Engineer: The target is a DUF1367 family protein from Sphingomonadales: MSKIAPHHFVKTAAGFIPKSNAAREFHAKTRLGATVELKARRPRNHQHHRKLFALLGLVADNNEQFSGPEDVLVAIKAATGHGRWLKLEGATREVFMPESIAFDAMSQDEFEPFYEQAVAAVRRWWLPVGNDELEEAINAFAA

The starting binder is this nanobody, numbered sequentially along its chain: DVQLQASGGGSVQAGGSLRLSCVASQNISGFHLMGWYRQVPGSQRERVALIFGSRANYAGSVEGRFTISRDNAKNSIYLQMNNLKPEDSAVYYCRASDGRTYWGQGTQVTVSS

Here is the predicted structure of the unmutated complex.
């Protein structure tokens, strides 16, 4: 597997300033006035991703409606309003178009409400377990 | 309510094996979360192994040595304990959850060097 050190930047009033060693080296190597093309995303929060996917896996393994964790994620997004419904020509009913979400790029303030909604939907519709017991399982399997 | 009866404890020399059993008073096919915990007097009860559906998770101190399993036909949960060490000595409790948590009464495991 090829690995490149991440180019982390911090936003200031003056713009994005290099934070990681790789970003500082890139900045130092780039001349004043040069134009660069950047593809940016928020840094990954691996724990958010692990918690969410532990939840999805627990549901998929314990409710036969779902073929895998991806189906559970779509169901959660539908139940929590993270997407839109489309009426398409030739379809017998509406089609749900789930919103794309980079969960491990979410801040804690963004992730926590989504995650709480996801757990509530799961407990209401697909896995009738106690809240503390489900959280214990999620934390164990996210580790 | 559901009653859990743990058994299979005993005394064993270090390096030995034991198999713990936990029999439920009713059908366990609807229990999603089950597990084994252990407690030494004066300490908090600690998780040893969990099973959720078919997924198992283990405490790091027992990984590779212990195996949790369930047999729904026998209404039972098992903990196979291999390569036992003196630090594994504790009272072992089984647990099951169906939205409410049920505990067994425990079974003593004593590992001597």
């Amino acid at each position: 597997m090829s690995k490149i050190a991440p180019h982390h930047f911090v936003k200031t009033a003056a713009g994005f300033i290099p934070k990681s060693n790789a970003a500082r080296e890139f900045h130092a190597k780039t001349r004043l006035g040069a134009t660069v093309e950047l593809k940016a995303r928020r840094p990954r929060n691996h724990q958010h991703h692990r918690k969410l996917f532990a939840l999805l896996g627990l549901v998929a393994d314990n409710n036969e409606q779902f073929s895998g964790p991806e189906d559970v994620l779509v169901a959660i997004k539908a139940a929590t309003g993270h997407g839109r419904w489309l009426k398409l020509e030739g379809a017998t009913r509406e089609v749900f178009m789930p919103e794309s979400i980079a969960f491990d790029a979410m801040s804690q303030d963004e992730f926590e409400p989504f995650y709480e909604q996801a757990v509530a939907a799961v407990r209401r519709w697909w896995l009738p377990v106690g809240n503390d017991e489900l959280e214990e399982a999620i934390n164990a399997f996210a580790a | 309510d559901v009653q859990l009866q743990a058994s299979g404890g005993g005394s064993v020399q270090a390096g030995g094996s034991l198999r713990l059993s936990c029999v439920a008073s009713q059908n366990i096919s609807g229990f999603h979360l089950m597990g084994w915990y252990r407690q030494v007097p004066g300490s908090q009860r600690e998780r040893v192994a969990l099973i959720f559906g078919s997924r198992a998770n283990y405490a790091g101190s027992v990984e590779g040595r212990f195996t949790i399993s369930r047999d729904n036909a026998k209404n039972s949960i098992y903990l196979q304990m291999n390569n036992l060490k003196p630090e594994d000595s504790a009272v072992y409790y089984c647990r099951a959850s169906d939205g409410r948590t049920y505990w067994g009464q425990g079974t003593q495991v004593t590992v001597s060097s």

Analyst: Every structure and outcome here is a computed prediction, untested by experiment.

Engineer: Up, down or flat: how does S54N affect binding?

Analyst: Predicted binding is flat. Neither serine nor asparagine at this CDR2 position keeps a lasting contact with the target, so the starting design remains the template.

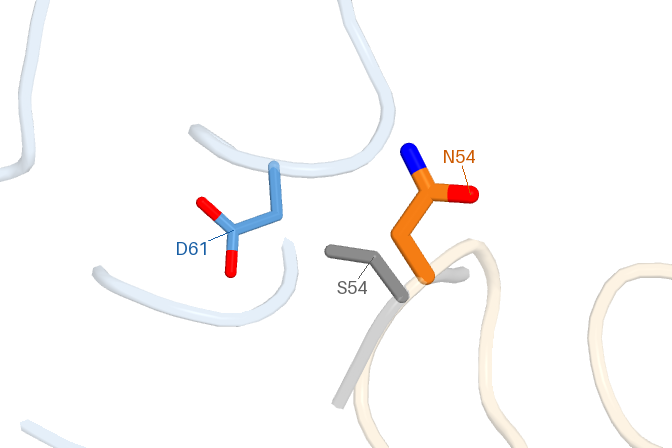
S54N near target D61, with the old side chain gray, the new one orange and the target blue. These views use one predicted model apiece and draw its polar contacts as dashes; the discussion ignores those that don't recur across predictions.

Engineer: What does H32N/R55Q/A56I do to the bound state?

Analyst: The modelled complex is stabilised. In CDR1, N32 keeps target V129, leaves N62, L127 and P128, and hydrogen-bonds to E133. In CDR2, Q55 replaces a salt bridge to target D61 with a hydrogen bond, while I56, like alanine, only grazes F141. Binder R47 and L50 gain contacts, and F52 exchanges target N62 and F141 for E133. No single substitution can take the credit, and all three enter the template.

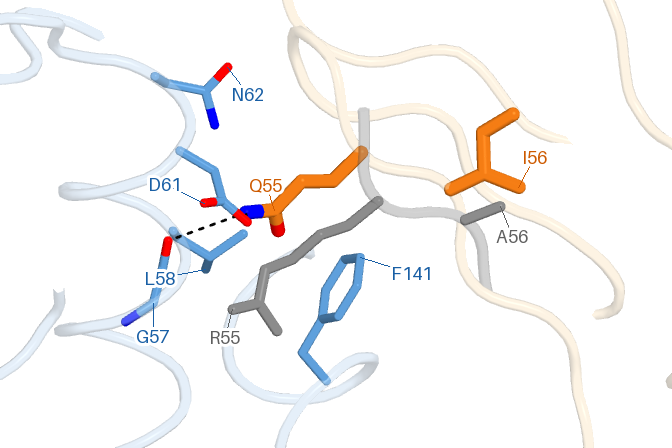
R55Q and A56I beside target L58, D61, N62 and F141.

Engineer: Is I56L/N57S/G99L likely to hurt the interaction?

Analyst: Yes, severely, by the prediction. S57 gains a hydrogen bond to the backbone of target A140, and L56 stays peripheral. In CDR3, L99 meets target V129 but loses glycine's backbone hydrogen bond to E133. Binder N32 also loses its bond to E133, though T101 gains one. These mixed changes identify no single culprit.

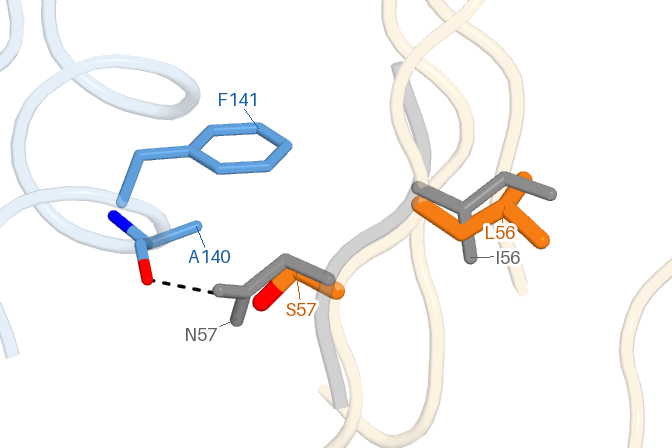
N57S and I56L with target A140 and F141.

Engineer: With G53W/S97R/D98N, does the binder hold on any differently?

Analyst: Its predicted hold is far weaker, with no reliable placement. In the template, G53 brushes target N62, while S97 and the D98 backbone engage target E133. The bulkier side chains may crowd these sites.

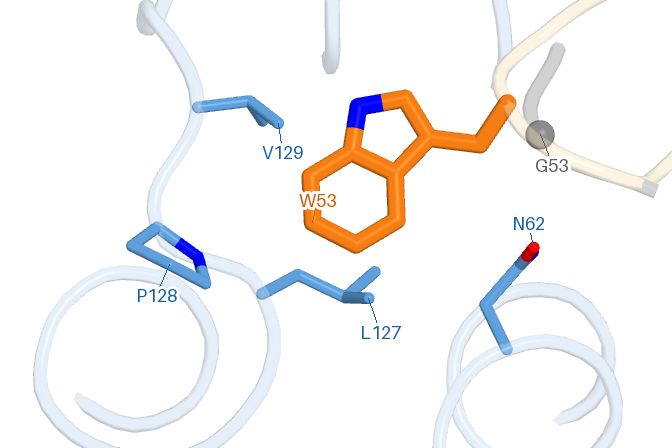
G53W with target N62, L127, P128 and V129.

Engineer: Does F52Y/I56E/D98F send binding up, down or nowhere?

Analyst: Sharply down in the prediction, which yields no trustworthy complex. Template F52 sits among target L58, L127, V129, E133 and A137, a mostly hydrophobic patch that may disfavour a hydroxyl. The new charge near target F141 or the ring near E133 could also contribute.

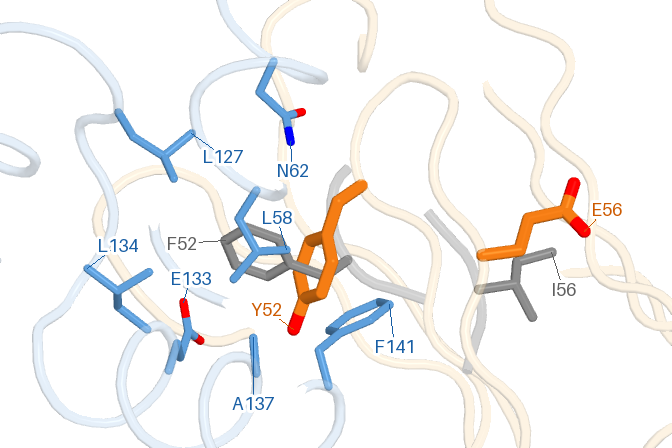
F52Y and I56E with target L58, L127, A137 and F141.

Engineer: How would you characterise the impact of N57A on the bound state?

Analyst: The modelled state is essentially unaltered. Alanine rests against target A140 and F141 as asparagine does, suggesting the amide is dispensable. The template keeps N57.

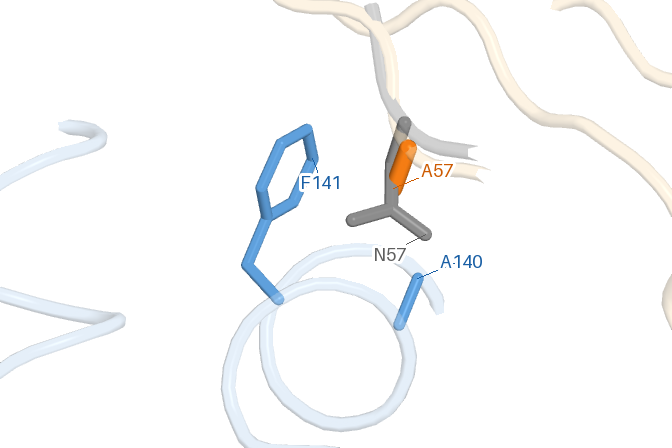
N57A beside target A140 and F141.

Engineer: Would N32R/L50F/F52W harm the interaction?

Analyst: Yes, the expected harm is large, and the binder's position becomes uncertain. The substitutions remove the amide that bonds to target E133 and enlarge two side chains touching target A137. Overcrowding is plausible, but their effects cannot be separated.

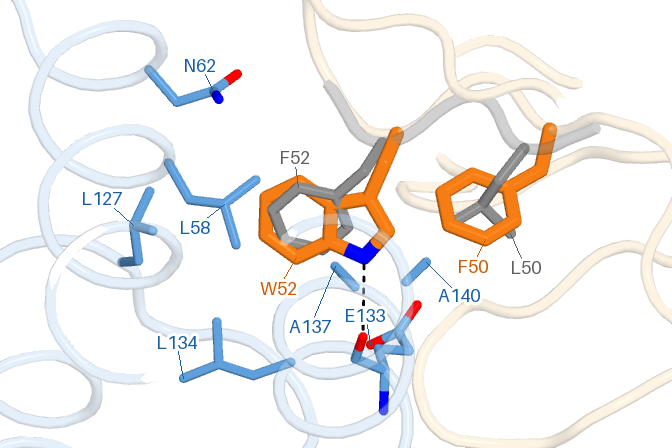
F52W and L50F with target L58, L134, A137 and A140.

Engineer: If we swap in L33N/F52N/S97N, does the grip change?

Analyst: Yes, the computed grip is much poorer, with no dependable arrangement. Template L33 lies against target E133 and E136, S97 against E133, and F52 in the hydrophobic patch. Replacing leucine and phenylalanine with polar amides probably sacrifices nonpolar packing.

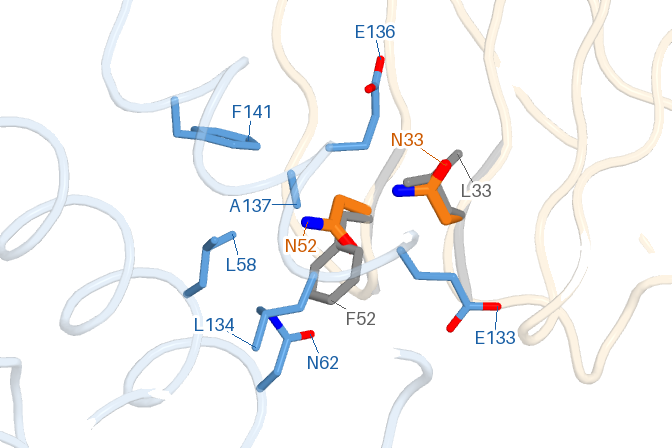
F52N and L33N, overlaid on the template's pose, with target L58, E133, E136 and A137.

Engineer: Up, down or flat for G99N?

Analyst: Flat, as modelled. Asparagine only skims target V129, G130 and E133, and glycine's backbone hydrogen bond to E133 disappears, as does binder L50's contact with target A137. Neither seems essential. The template keeps G99.

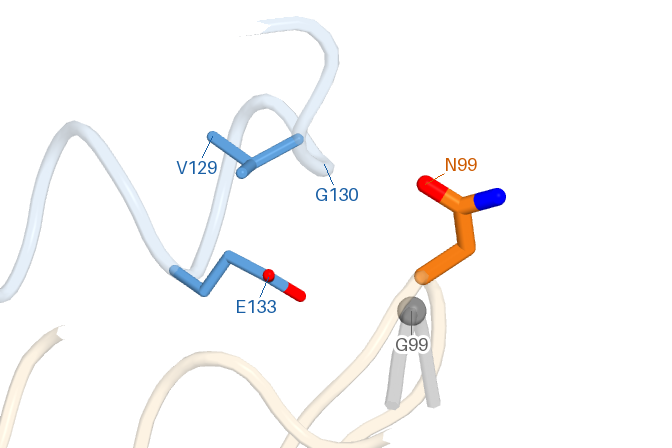
G99N beside target V129, G130 and E133.

Engineer: What is the effect of I56L alone on the bound state?

Analyst: Its predicted stability is about the same. Both isomers make only glancing contact with target F141, so branching probably matters little here. I56 stays.

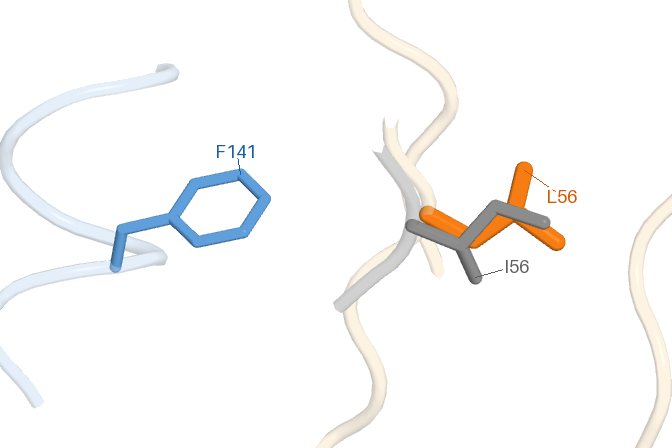
I56L near target F141.

Engineer: Is Q55Y/N57M/S97E likely to weaken the interaction?

Analyst: Yes, it is predicted to be far weaker, with no credible docking. Template Q55 hydrogen-bonds to target D61, N57 touches target A140 and F141, and S97 adjoins target E133. Glutamate there might be repelled, though the other substitutions may share the blame.

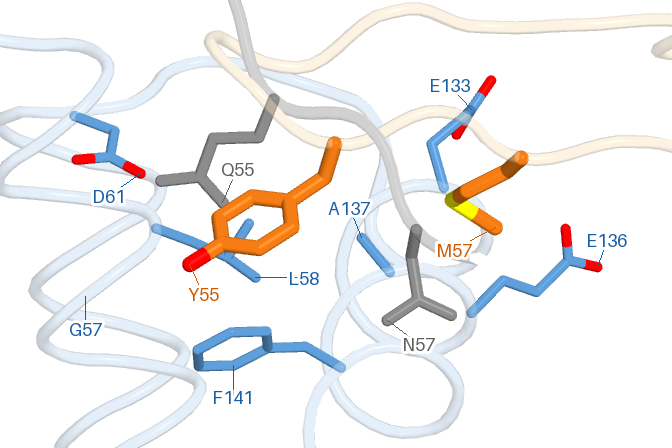
Q55Y and N57M with target L58, D61, A137 and F141.

Engineer: Does the N57E mutant hold the target any differently?

Analyst: Yes, it loses hold in the prediction. Glutamate keeps the contact with target F141 but drops A140. Since alanine is tolerated here, the likely problem is negative charge facing an already acidic surface.

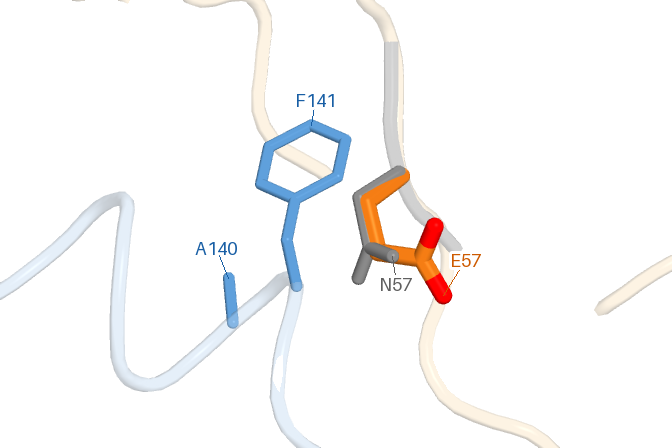
N57E with target A140 and F141.

Engineer: Which way, if any, does N32L/N57F/S97Y move binding?

Analyst: Predicted binding falls steeply, and no placement is convincing. Leucine cannot reproduce N32's side-chain hydrogen bond to target E133, and large rings replace smaller groups facing target A140, F141 and E133. Any of these could matter.

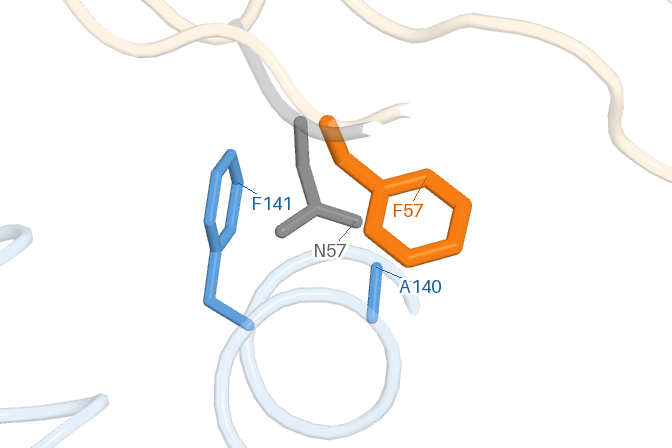
N57F alongside target A140 and F141.

Engineer: How does the bound state respond to R95I?

Analyst: The modelled state is destabilised. This CDR3 arginine forms a salt bridge with target E136, whereas isoleucine merely brushes E133. The binder shifts: N32 moves toward target L127 and P128 and loses its E133 hydrogen bond, while binder L33 leaves E136. The charge pair probably helps anchor the orientation.

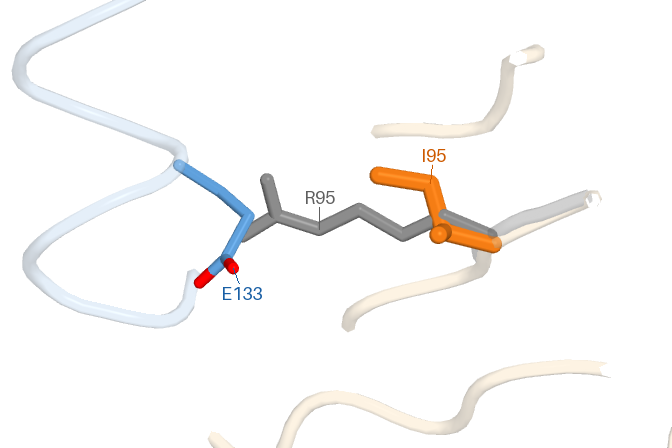
R95I near target E133, with the old binder overlaid on the new pose.

Engineer: Would L50M/S54A/I56T hurt the interaction?

Analyst: Yes, it is expected to. M50 reaches target E136 as well as A137, but binder R47 loses its salt bridge to E136 and R95 loses packing there. A54 lacks serine's hydrogen bond to the backbone of target D61, while T56 remains marginal. Either set of losses could be responsible.

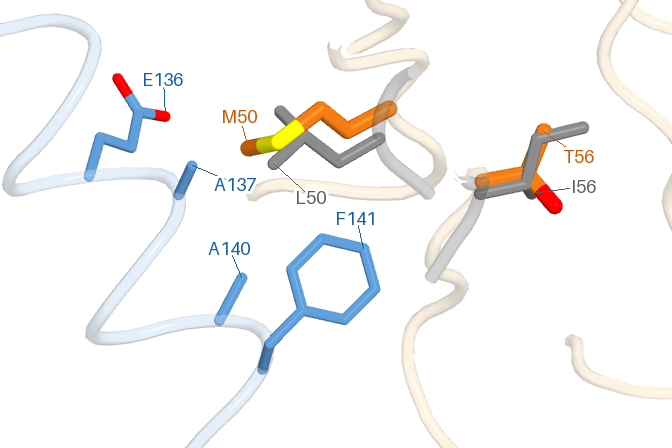
L50M and I56T with target E136, A137, A140 and F141.

Engineer: With F52Y alone, is the hold any different?

Analyst: Yes, the predicted hold is far worse, and the binder cannot be reliably placed. One added hydroxyl is enough. Phenylalanine's neighbours include target L58, L127, V129 and A137, which probably offer that group neither room nor a good hydrogen-bond partner.

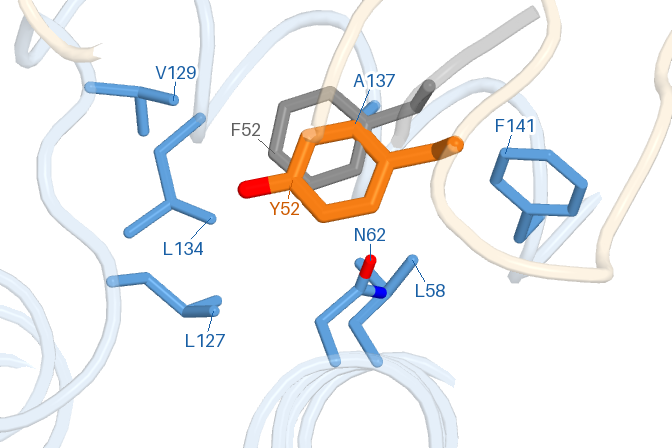
F52Y among target L58, L127, V129, L134 and A137.

Engineer: Is binding up, down or flat with G53L?

Analyst: Up, according to the prediction. Where glycine scarcely reaches target N62, leucine settles against both N62 and V129. The added packing apparently outweighs the loss of binder Q55's hydrogen bond to target D61. This mutant becomes the template.

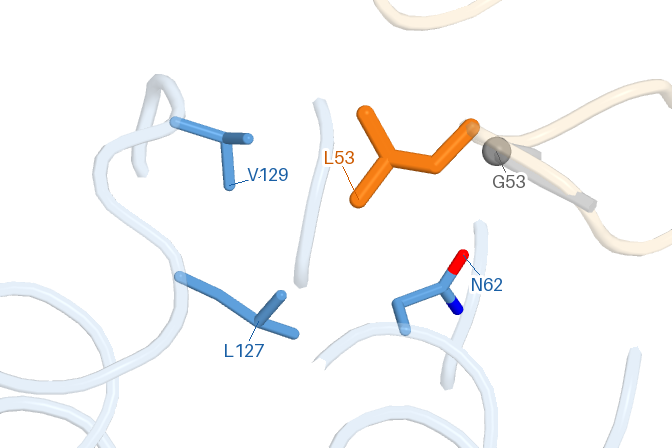
G53L beside target N62, L127 and V129.

Engineer: What impact does F52L have on the bound state?

Analyst: The computed complex is greatly destabilised, leaving its geometry uncertain. In this template, F52 nestles against target L58, V129, L134 and A137. Leucine is also hydrophobic, so the ring's size and flat shape probably matter too.

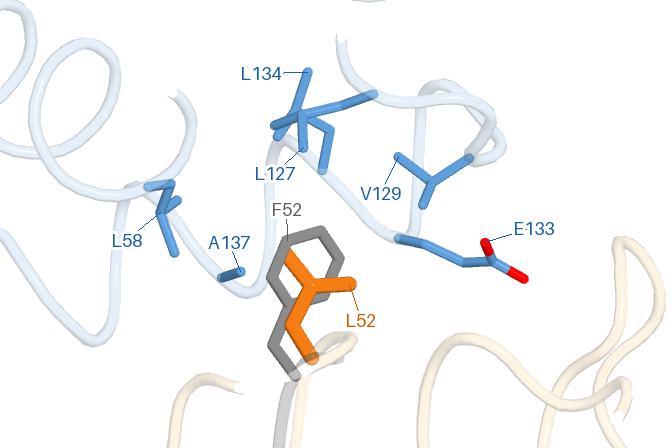
F52L among target L58, V129, L134 and A137.

Engineer: Which design is best overall?

Analyst: H32N/G53L/R55Q/A56I is predicted to be far better than the start, with moderate confidence in its interface: DVQLQASGGGSVQAGGSLRLSCVASQNISGFNLMGWYRQVPGSQRERVALIFLSQINYAGSVEGRFTISRDNAKNSIYLQMNNLKPEDSAVYYCRASDGRTYWGQGTQVTVSS

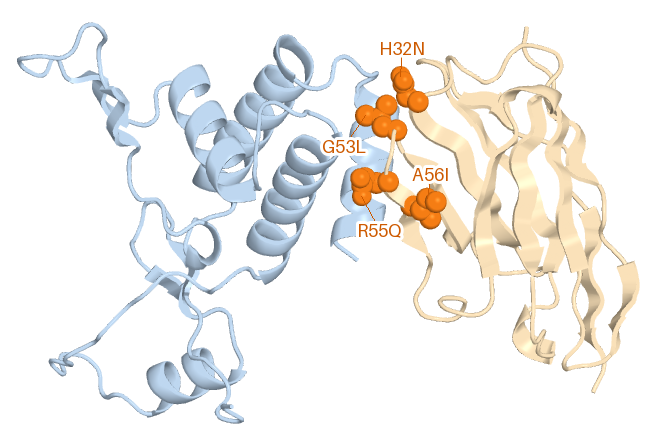
The whole final complex, with the target pale blue, the binder pale orange and the substituted side chains as orange spheres.

Engineer: What does this target want from a binder?

Analyst: The predictions favour a hydrophobic centre bordered by partners for the target's acidic residues. Binder position 52 prefers phenylalanine, with leucine at 53 extending the packing to target N62 and V129. Target E136, on a helix, takes salt bridges from binder R47 and R95 and a hydrogen bond from Y37. Target E133 takes hydrogen bonds from binder N32, S97 and the G99 backbone, and binder L33 lies against both glutamates. Binder S54 now bonds to target N62, and Q55 touches target D61 and F141. Many of these roles rest on modelled contacts alone.

Binder positions 56, 57 and 99 tolerate leucine, alanine and asparagine respectively, without gain. The predictions argue against tyrosine or leucine at 52, glutamate at 57 and trading the arginine at 95 for isoleucine. Less conclusively, they also disfavour enlarging several interface side chains at once.